# Editing a minibinder against a fish galectin

The surface this binder covers is a stretch of β-sheet and adjoining loops on a galectin from Clupeocephala, where hydrophobic side chains lie among asparagines and glutamines. The starting design, 67 residues with three helices, also reaches the target's N-terminal segment. All structures and binding outcomes here are computational estimates, and none has been measured.

Target sequence: MYRQATECEKELKEKEIELPKLRAEELTIPYKTVINGGLHPGKNIVISGVVNPSANRLTFNLRYRSGIAFHYNPRFDENVVVRNTNQMERWGPEERFGGLPFQRGQPFQVTISCNPHHYNVFVNGQQAHTYKHRYTQLNDIDILEITGDLQLTLVQA

Starting binder: MSDSDRPPTEEGLREIARLLEEVVPKIKDPKLAERAIKGVGNLIAHDLPFSVILHQIAFYREMAERE

Predicted structure:
Amino acid sequence: MYRQATECEKELKEKEIELPKLRAEELTIPYKTVINGGLHPGKNIVISGVVNPSANRLTFNLRYRSGIAFHYNPRFDENVVVRNTNQMERWGPEERFGGLPFQRGQPFQVTISCNPHHYNVFVNGQQAHTYKHRYTQLNDIDILEITGDLQLTLVQA
Amino acid sequence: MSDSDRPPTEEGLREIARLLEEVVPKIKDPKLAERAIKGVGNLIAHDLPFSVILHQIAFYREMAERE
């Protein structure tokens, strides 16, 4: 389902805007998909799933041809989310502050919001982390990759 | 870019309120109910698209069903 909810939305579903359904389907881990046209400021990526009951780590990567522009890595074994960038097979300095907003066995929804100079990551609607762009050619970042100890229920890239 | 790829209009905000009035009373855990309201409010305050806010409301509806 899709629709509109603006001034030009008359038949709009203002009256009939339906909530999207979350469902388990053929979204298997490891998961890779194209971000059409790459990233740009204003692009939002939504990922819903359930953390495995015995999870150690989850990984959400925004990739380009030769690296990972944004590595977002919840670690239950270390009680931290590690964020980093890999350029030409080299990792930069890790960012580890800001806590771990995921819980083993629990459903989650992550929104990665691409802004002009940073990413905002929201988990279950709460702003969890920010991450300044290190790889700044946003249009080149055209792959979403998800791996680790989770099941996916929705990916909107 | 569709209209749902933009922050909600005034009409969209009224619809969000209506949806929250439908979903929040189904949440038994008062901490989860508070997080649902705050979470949607946070997304609005950060000018996230209407479609993203709808996904967040759907998420809380699912969590209420798992209670």

Binder helix 3 initially lies across target N44, V46 and P107 through Q109, while helix 2 and the following loop meet target F122 and its neighbors. Each variant is compared with the parent sequence, meaning the best design so far.

## L48V+F59L

Binder L48, in the loop before helix 3, rests on target F122, while binder F59, in helix 3, covers target P107, F108, Q109 and N124. The pair is strongly disfavored by the calculation and is dropped. No reliable binding arrangement emerges. Both edits shrink hydrophobic side chains and may leave gaps, but their effects cannot be separated.

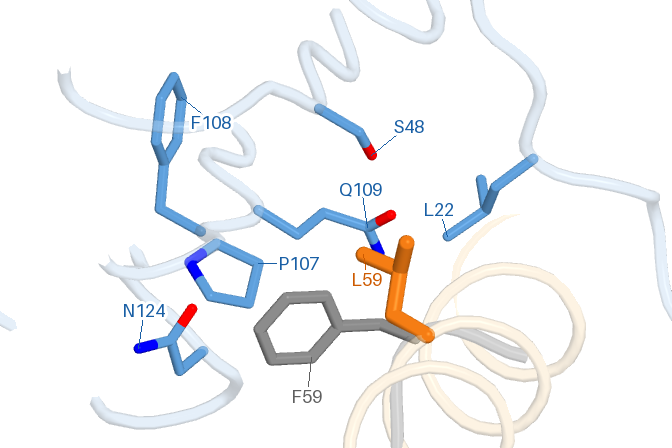
F59L, overlaid on the parent's pose near target P107, F108, Q109 and N124, with the old side chain gray, the new one orange and target residues blue. The close-ups each come from a single predicted structure, whose polar contacts are dashed; some don't hold up in repeat predictions, and the text doesn't count them.

## E62A

In helix 3, binder E62 lies against target L22. Alanine is predicted to be beneficial and enters the parent sequence. The binder shifts, and A62 has no persistent target contact. Removing a carboxylate from beside a leucine may lower the cost of shedding water, and alanine also suits a helix.

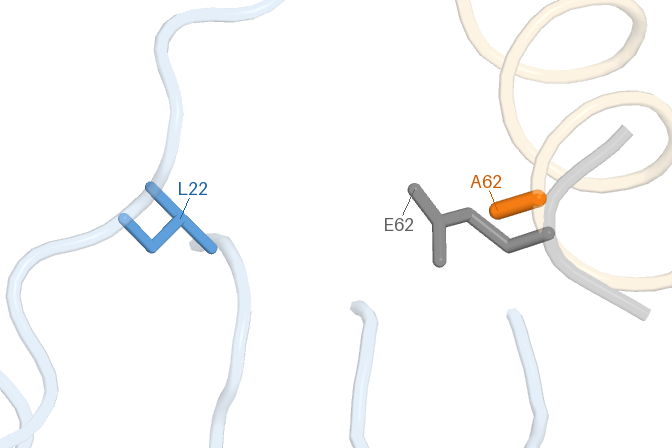
E62A beside target L22.

## D5E+L43Q

Binder D5, in the N-terminal loop, has no lasting partner on the target; L43, in helix 2, touches target F122 and G125. This variant is expected to be a stronger binder, so both edits stay.

E5 hydrogen-bonds to target H40 and sits against H40 and G42. Q43 keeps only target G125, and binder N42 loses its hydrogen bond to target Q126. Glutamate's extra methylene plausibly supplies the reach to the histidine, although neither edit can be credited alone.

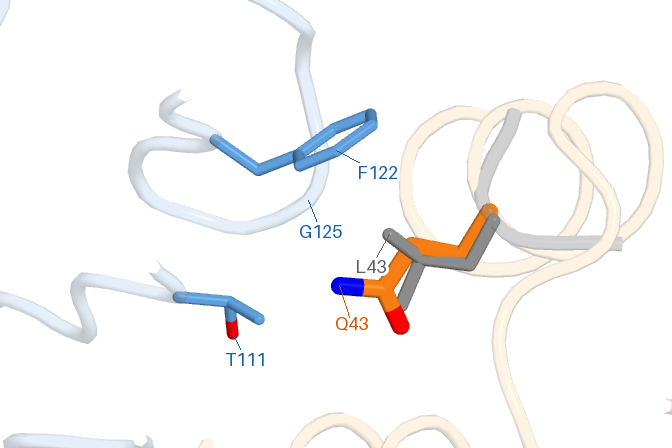
L43Q with target T111, F122 and G125.

## H55L

Binder H55, in helix 3, contacts target P20, V46 and L154, and its backbone hydrogen-bonds to target Q109. The calculation favors leucine, which is carried forward.

L55 retains V46 and the backbone bond but gives up P20 and L154. Elsewhere, binder N42 moves its hydrogen bond from the backbone of target G125 to that of Q127, and binder R66 leaves target P107. A nonpolar, helix-friendly side chain probably suits the valine better than imidazole does, even though it touches less of the target.

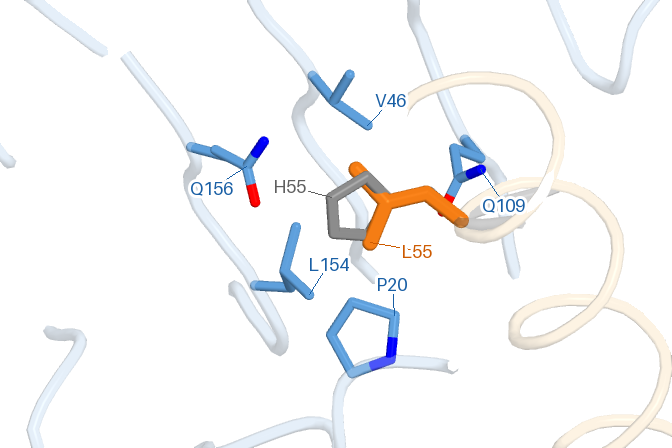
H55L among target P20, V46, Q109 and L154.

## E15I

By now, binder E15 in helix 1 has no consistent target contact. Isoleucine is predicted to be neutral and is not kept. In a shifted pose it grazes target E11, K15 and I17, while binder R66 regains target P107 and binder N42 leaves target Q126. Such glancing contact with a largely charged segment probably buries little.

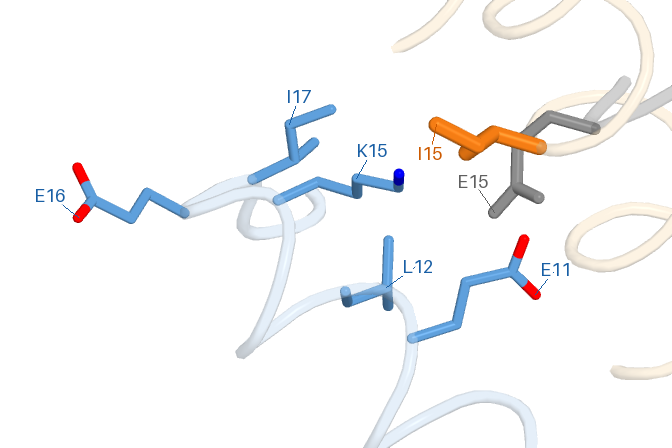
E15I near target E11, K15 and I17.

## E5Y+L54F

Binder E5 holds the hydrogen bond to target H40 and touches G42, whereas L54, in helix 3, has no stable target contact. The combination is expected to be a much weaker binder and is discarded. Neither ring settles on the target, the pose moves, and binder N42 loses target Q126. Losing the H40 bond could be responsible, as could crowding at binder position 54.

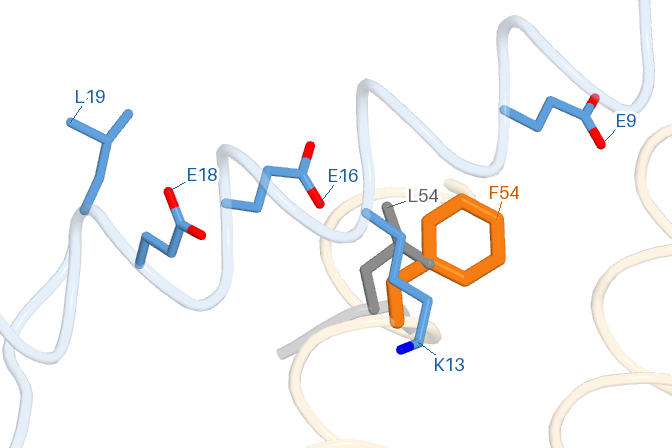
L54F with target E16, E18 and L19.

## F59I

The ring of binder F59 spans target P107, F108, Q109 and N124. Isoleucine is predicted to be strongly deleterious, so phenylalanine stays.

I59 keeps P107 through Q109 but misses N124. The binder repositions, gaining contacts with target Q109 and G125 while losing those from E5 to target H40 and from N42 to target Q126. A broad, flat ring seems to bridge strand and loop as a smaller aliphatic group cannot, which also fits the variant containing F59L.

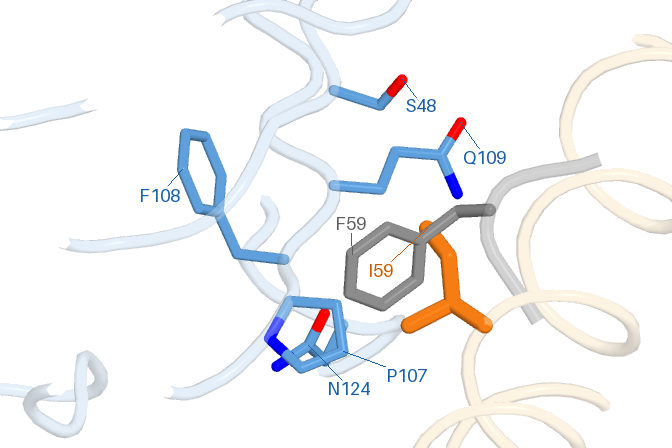
F59I against target P107, F108, Q109 and N124.

## L54G

Binder L54 makes no sustained contact with the target. Glycine here is heavily disfavored by the calculation and is rejected. The complex can no longer be modelled with confidence. Interface contacts do not explain this; glycine may destabilize helix 3 or remove internal packing. Alongside the L54F pair, it suggests that the fold needs a leucine-sized residue here.

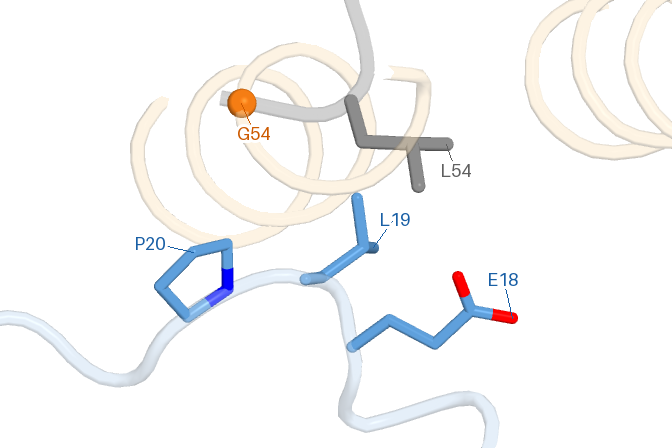
L54G, overlaid on the parent's pose near target E18, L19 and P20.

## L55I

Binder L55 touches target V46 and bonds through its backbone to target Q109. Its isomer is expected to give a weaker binder, and leucine remains.

I55 keeps both interactions and adds target L154. As the pose shifts, binder Q56 gains a hydrogen bond to target Q109, but binder V52 comes off target T111. Branching at the β-carbon may fit the helix less well and disturb its seating, despite the added contacts.

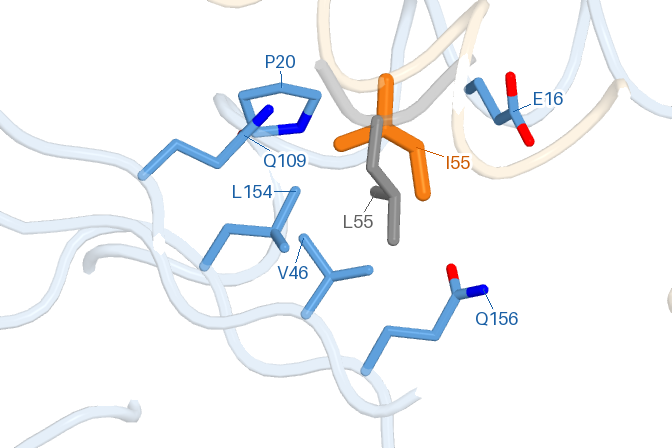
L55I with target V46, Q109 and L154.

## H46F

In helix 2, binder H46 leans on target F122 and Q127 and hydrogen-bonds to the latter. The calculation is essentially indifferent to phenylalanine, so the parent sequence stands. F46 keeps both neighbors without the hydrogen bond, the pose shifts, and binder R66 reaches target P107. Ring packing may be the main requirement, or it may compensate for the lost bond.

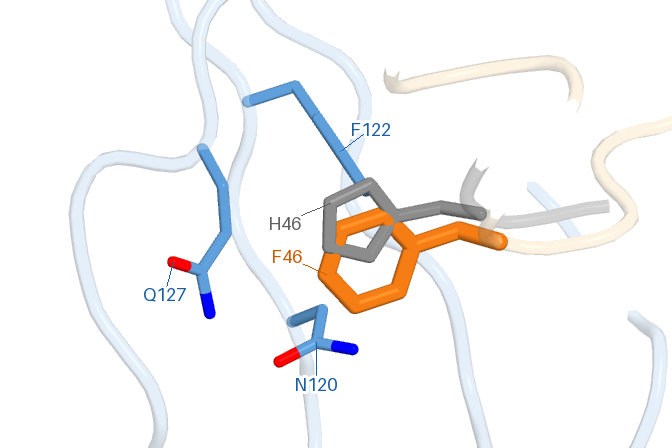
H46F beside target N120, F122 and Q127.

## F50H

Binder F50, early in helix 3, has no regular partner on the target. Histidine is predicted to be highly deleterious and is not adopted. No dependable pose is found. With no direct contact to lose, a plausible explanation is that a more polar ring weakens the binder's hydrophobic core.

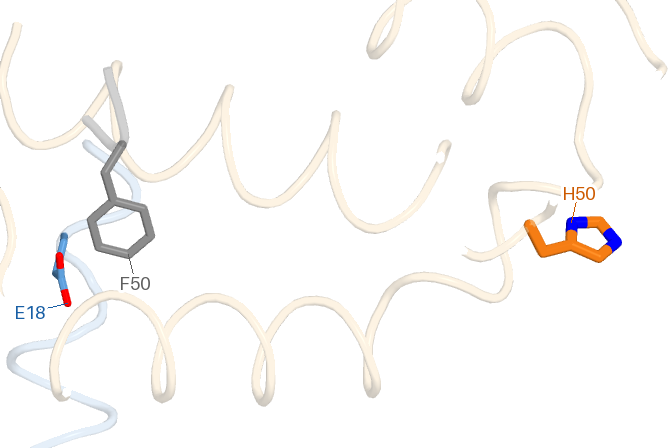
F50H, overlaid on the parent's pose near target E18.

## N42S+A58E

Binder N42, in helix 2, touches target Q126 and hydrogen-bonds to the backbone of Q127; binder A58, in helix 3, has no persistent contact. The pair is favored by the calculation and joins the parent sequence.

S42 bonds to the backbones of both target G125 and Q127, while E58 finds no lasting partner. Binder Y60 now rests against target N124, and binder R66 against target P107. The short hydroxyl side chain may let helix 2 fit closely against the target backbone, though E58 could contribute through charge or helix stability.

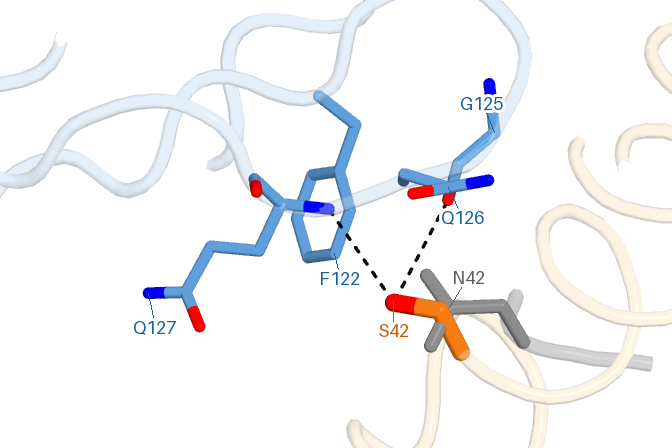
N42S with target G125, Q126 and Q127.

## G39L+L48V

Binder G39, in helix 2, skims target N124, G125 and Q126, and binder L48 sits on target F122. A much weaker binder is expected, and neither edit is retained. The model offers no trustworthy placement. Leucine may collide with the target where glycine leaves room, but L48V also appears in an earlier strongly disfavored pair and could account for the result itself.

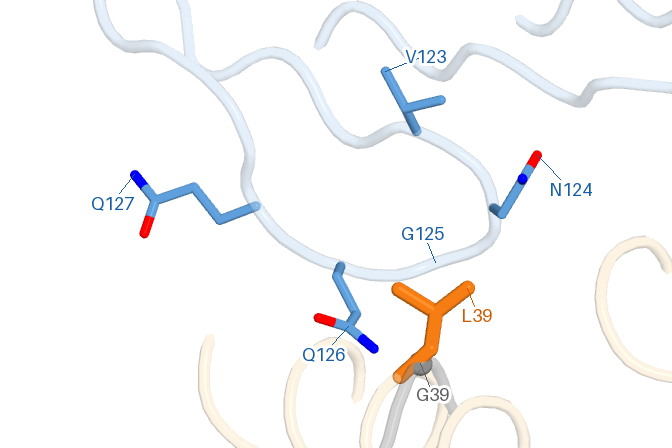
G39L, overlaid on the parent's pose near target N124, G125 and Q126.

## L48T

Here binder L48, the neighbor of target F122, changes alone. The calculation strongly disfavors threonine, so leucine is kept.

T48 only brushes F122. Binder Q43 moves from target G125 to F122, and the backbone of binder R35 bonds to target Q126, but binder S42 loses its bond to target Q127 and binder E5 leaves target G42. Threonine and valine are both short and β-branched, so all the variants at this position are consistent with a need for leucine's hydrophobic reach.

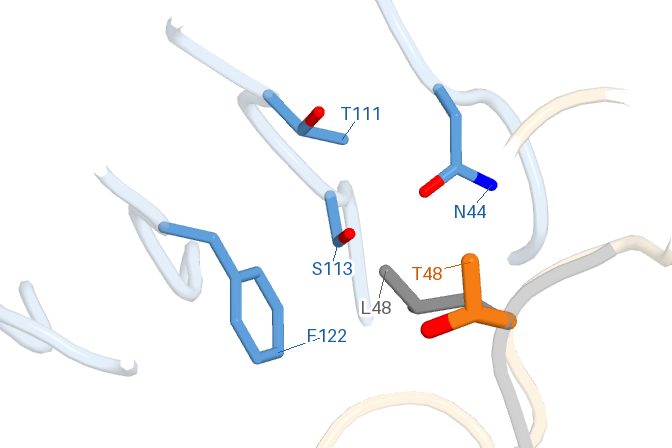
L48T among target N44, T111, S113 and F122.

## R18M

Binder R18, in helix 1, does not consistently meet the target. Methionine is predicted to be neutral, leaving the parent sequence unchanged. M18 is likewise unengaged, suggesting that this charge matters little to the interface.

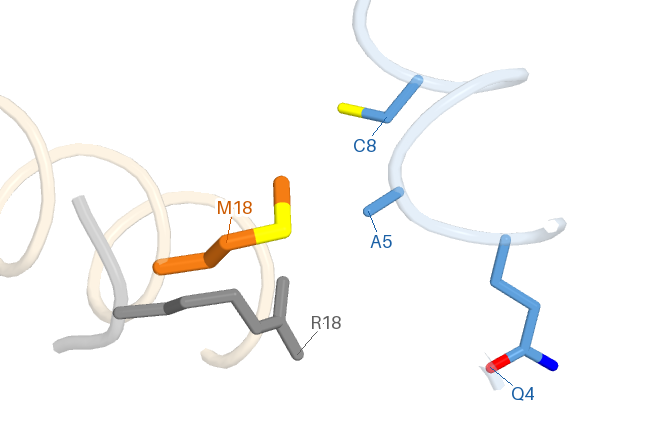
R18M with target Q4, A5 and C8.

## R35K

In helix 2, binder R35 lightly touches target N124 and Q126. Lysine is expected to bind about equally well and is not carried forward. It makes the same faint contacts, so either long, positive side chain appears acceptable at this rim.

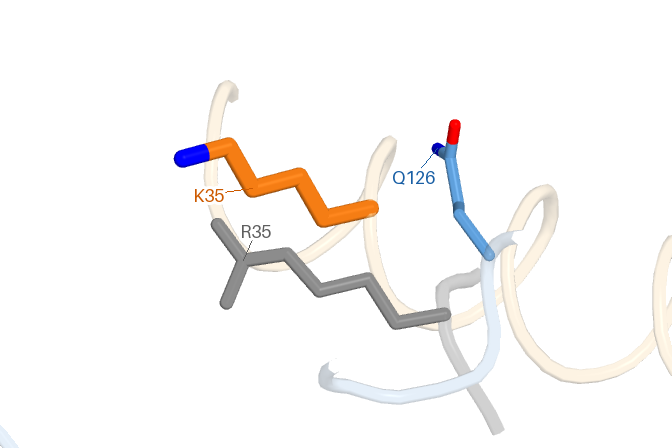
R35K beside target Q126.

## S42Y

Binder S42 hydrogen-bonds to the backbones of target G125 and Q127. Tyrosine is predicted to be severely deleterious, and serine stays. Y42 lies against target Q126 without either bond. The binder shifts, separating its E5 from target G42 and its Q43 from target G125, and loosening its H46 against target Q127. The large ring probably wedges apart a junction that accommodates serine or asparagine.

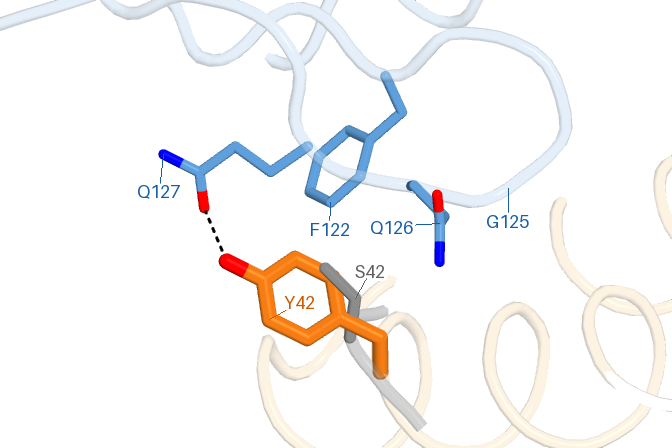
S42Y with target F122, G125, Q126 and Q127.

## D5E+N42S+L43Q+H55L+A58E+E62A

The best design overall carries these edits. The calculation favors it greatly over the start, and its interface is confidently predicted.

Final binder: MSDSERPPTEEGLREIARLLEEVVPKIKDPKLAERAIKGVGSQIAHDLPFSVILLQIEFYRAMAERE

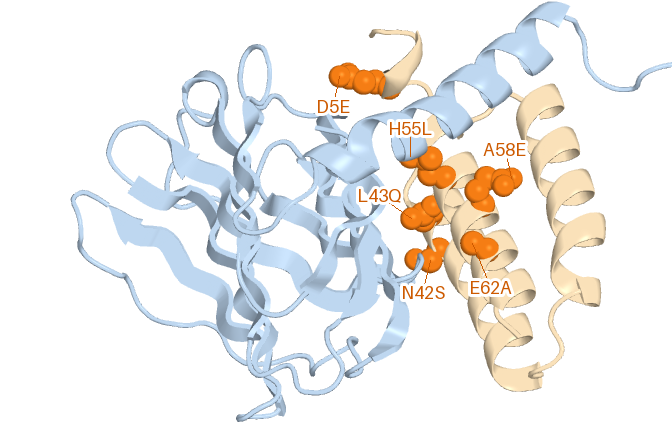
The final complex, with the target pale blue, the binder pale orange and side chains that differ from the start as orange spheres.

## What this target wants from a binder

The predictions favor hydrophobic side chains matched in shape to the sheet: an aromatic ring at binder 59 spanning target P107 through Q109 and N124, leucine at 48 on target F122, and leucine at 55 on target V46. Either tested ring serves at binder 46. Binder P49, V52, M63 and R66 complete the packing, although they are untested. The final design needs no persistent contact with the target's N-terminal segment.

Around that patch, the predictions favor polar groups that meet the target backbone. Small binder S42 bonds to target G125 and Q127, alongside the unedited binder Q56 and Y60 at target G125 and N124, respectively. Binder E5 adds a link to target H40, though its benefit is seen only together with L43Q.

The calculations argue against bulk at binder 42, shorter side chains at 48, aliphatic replacements at 59 and β-branching at 55. They also favor leaving binder F50 and L54 intact, probably because these support the fold that presents the interface.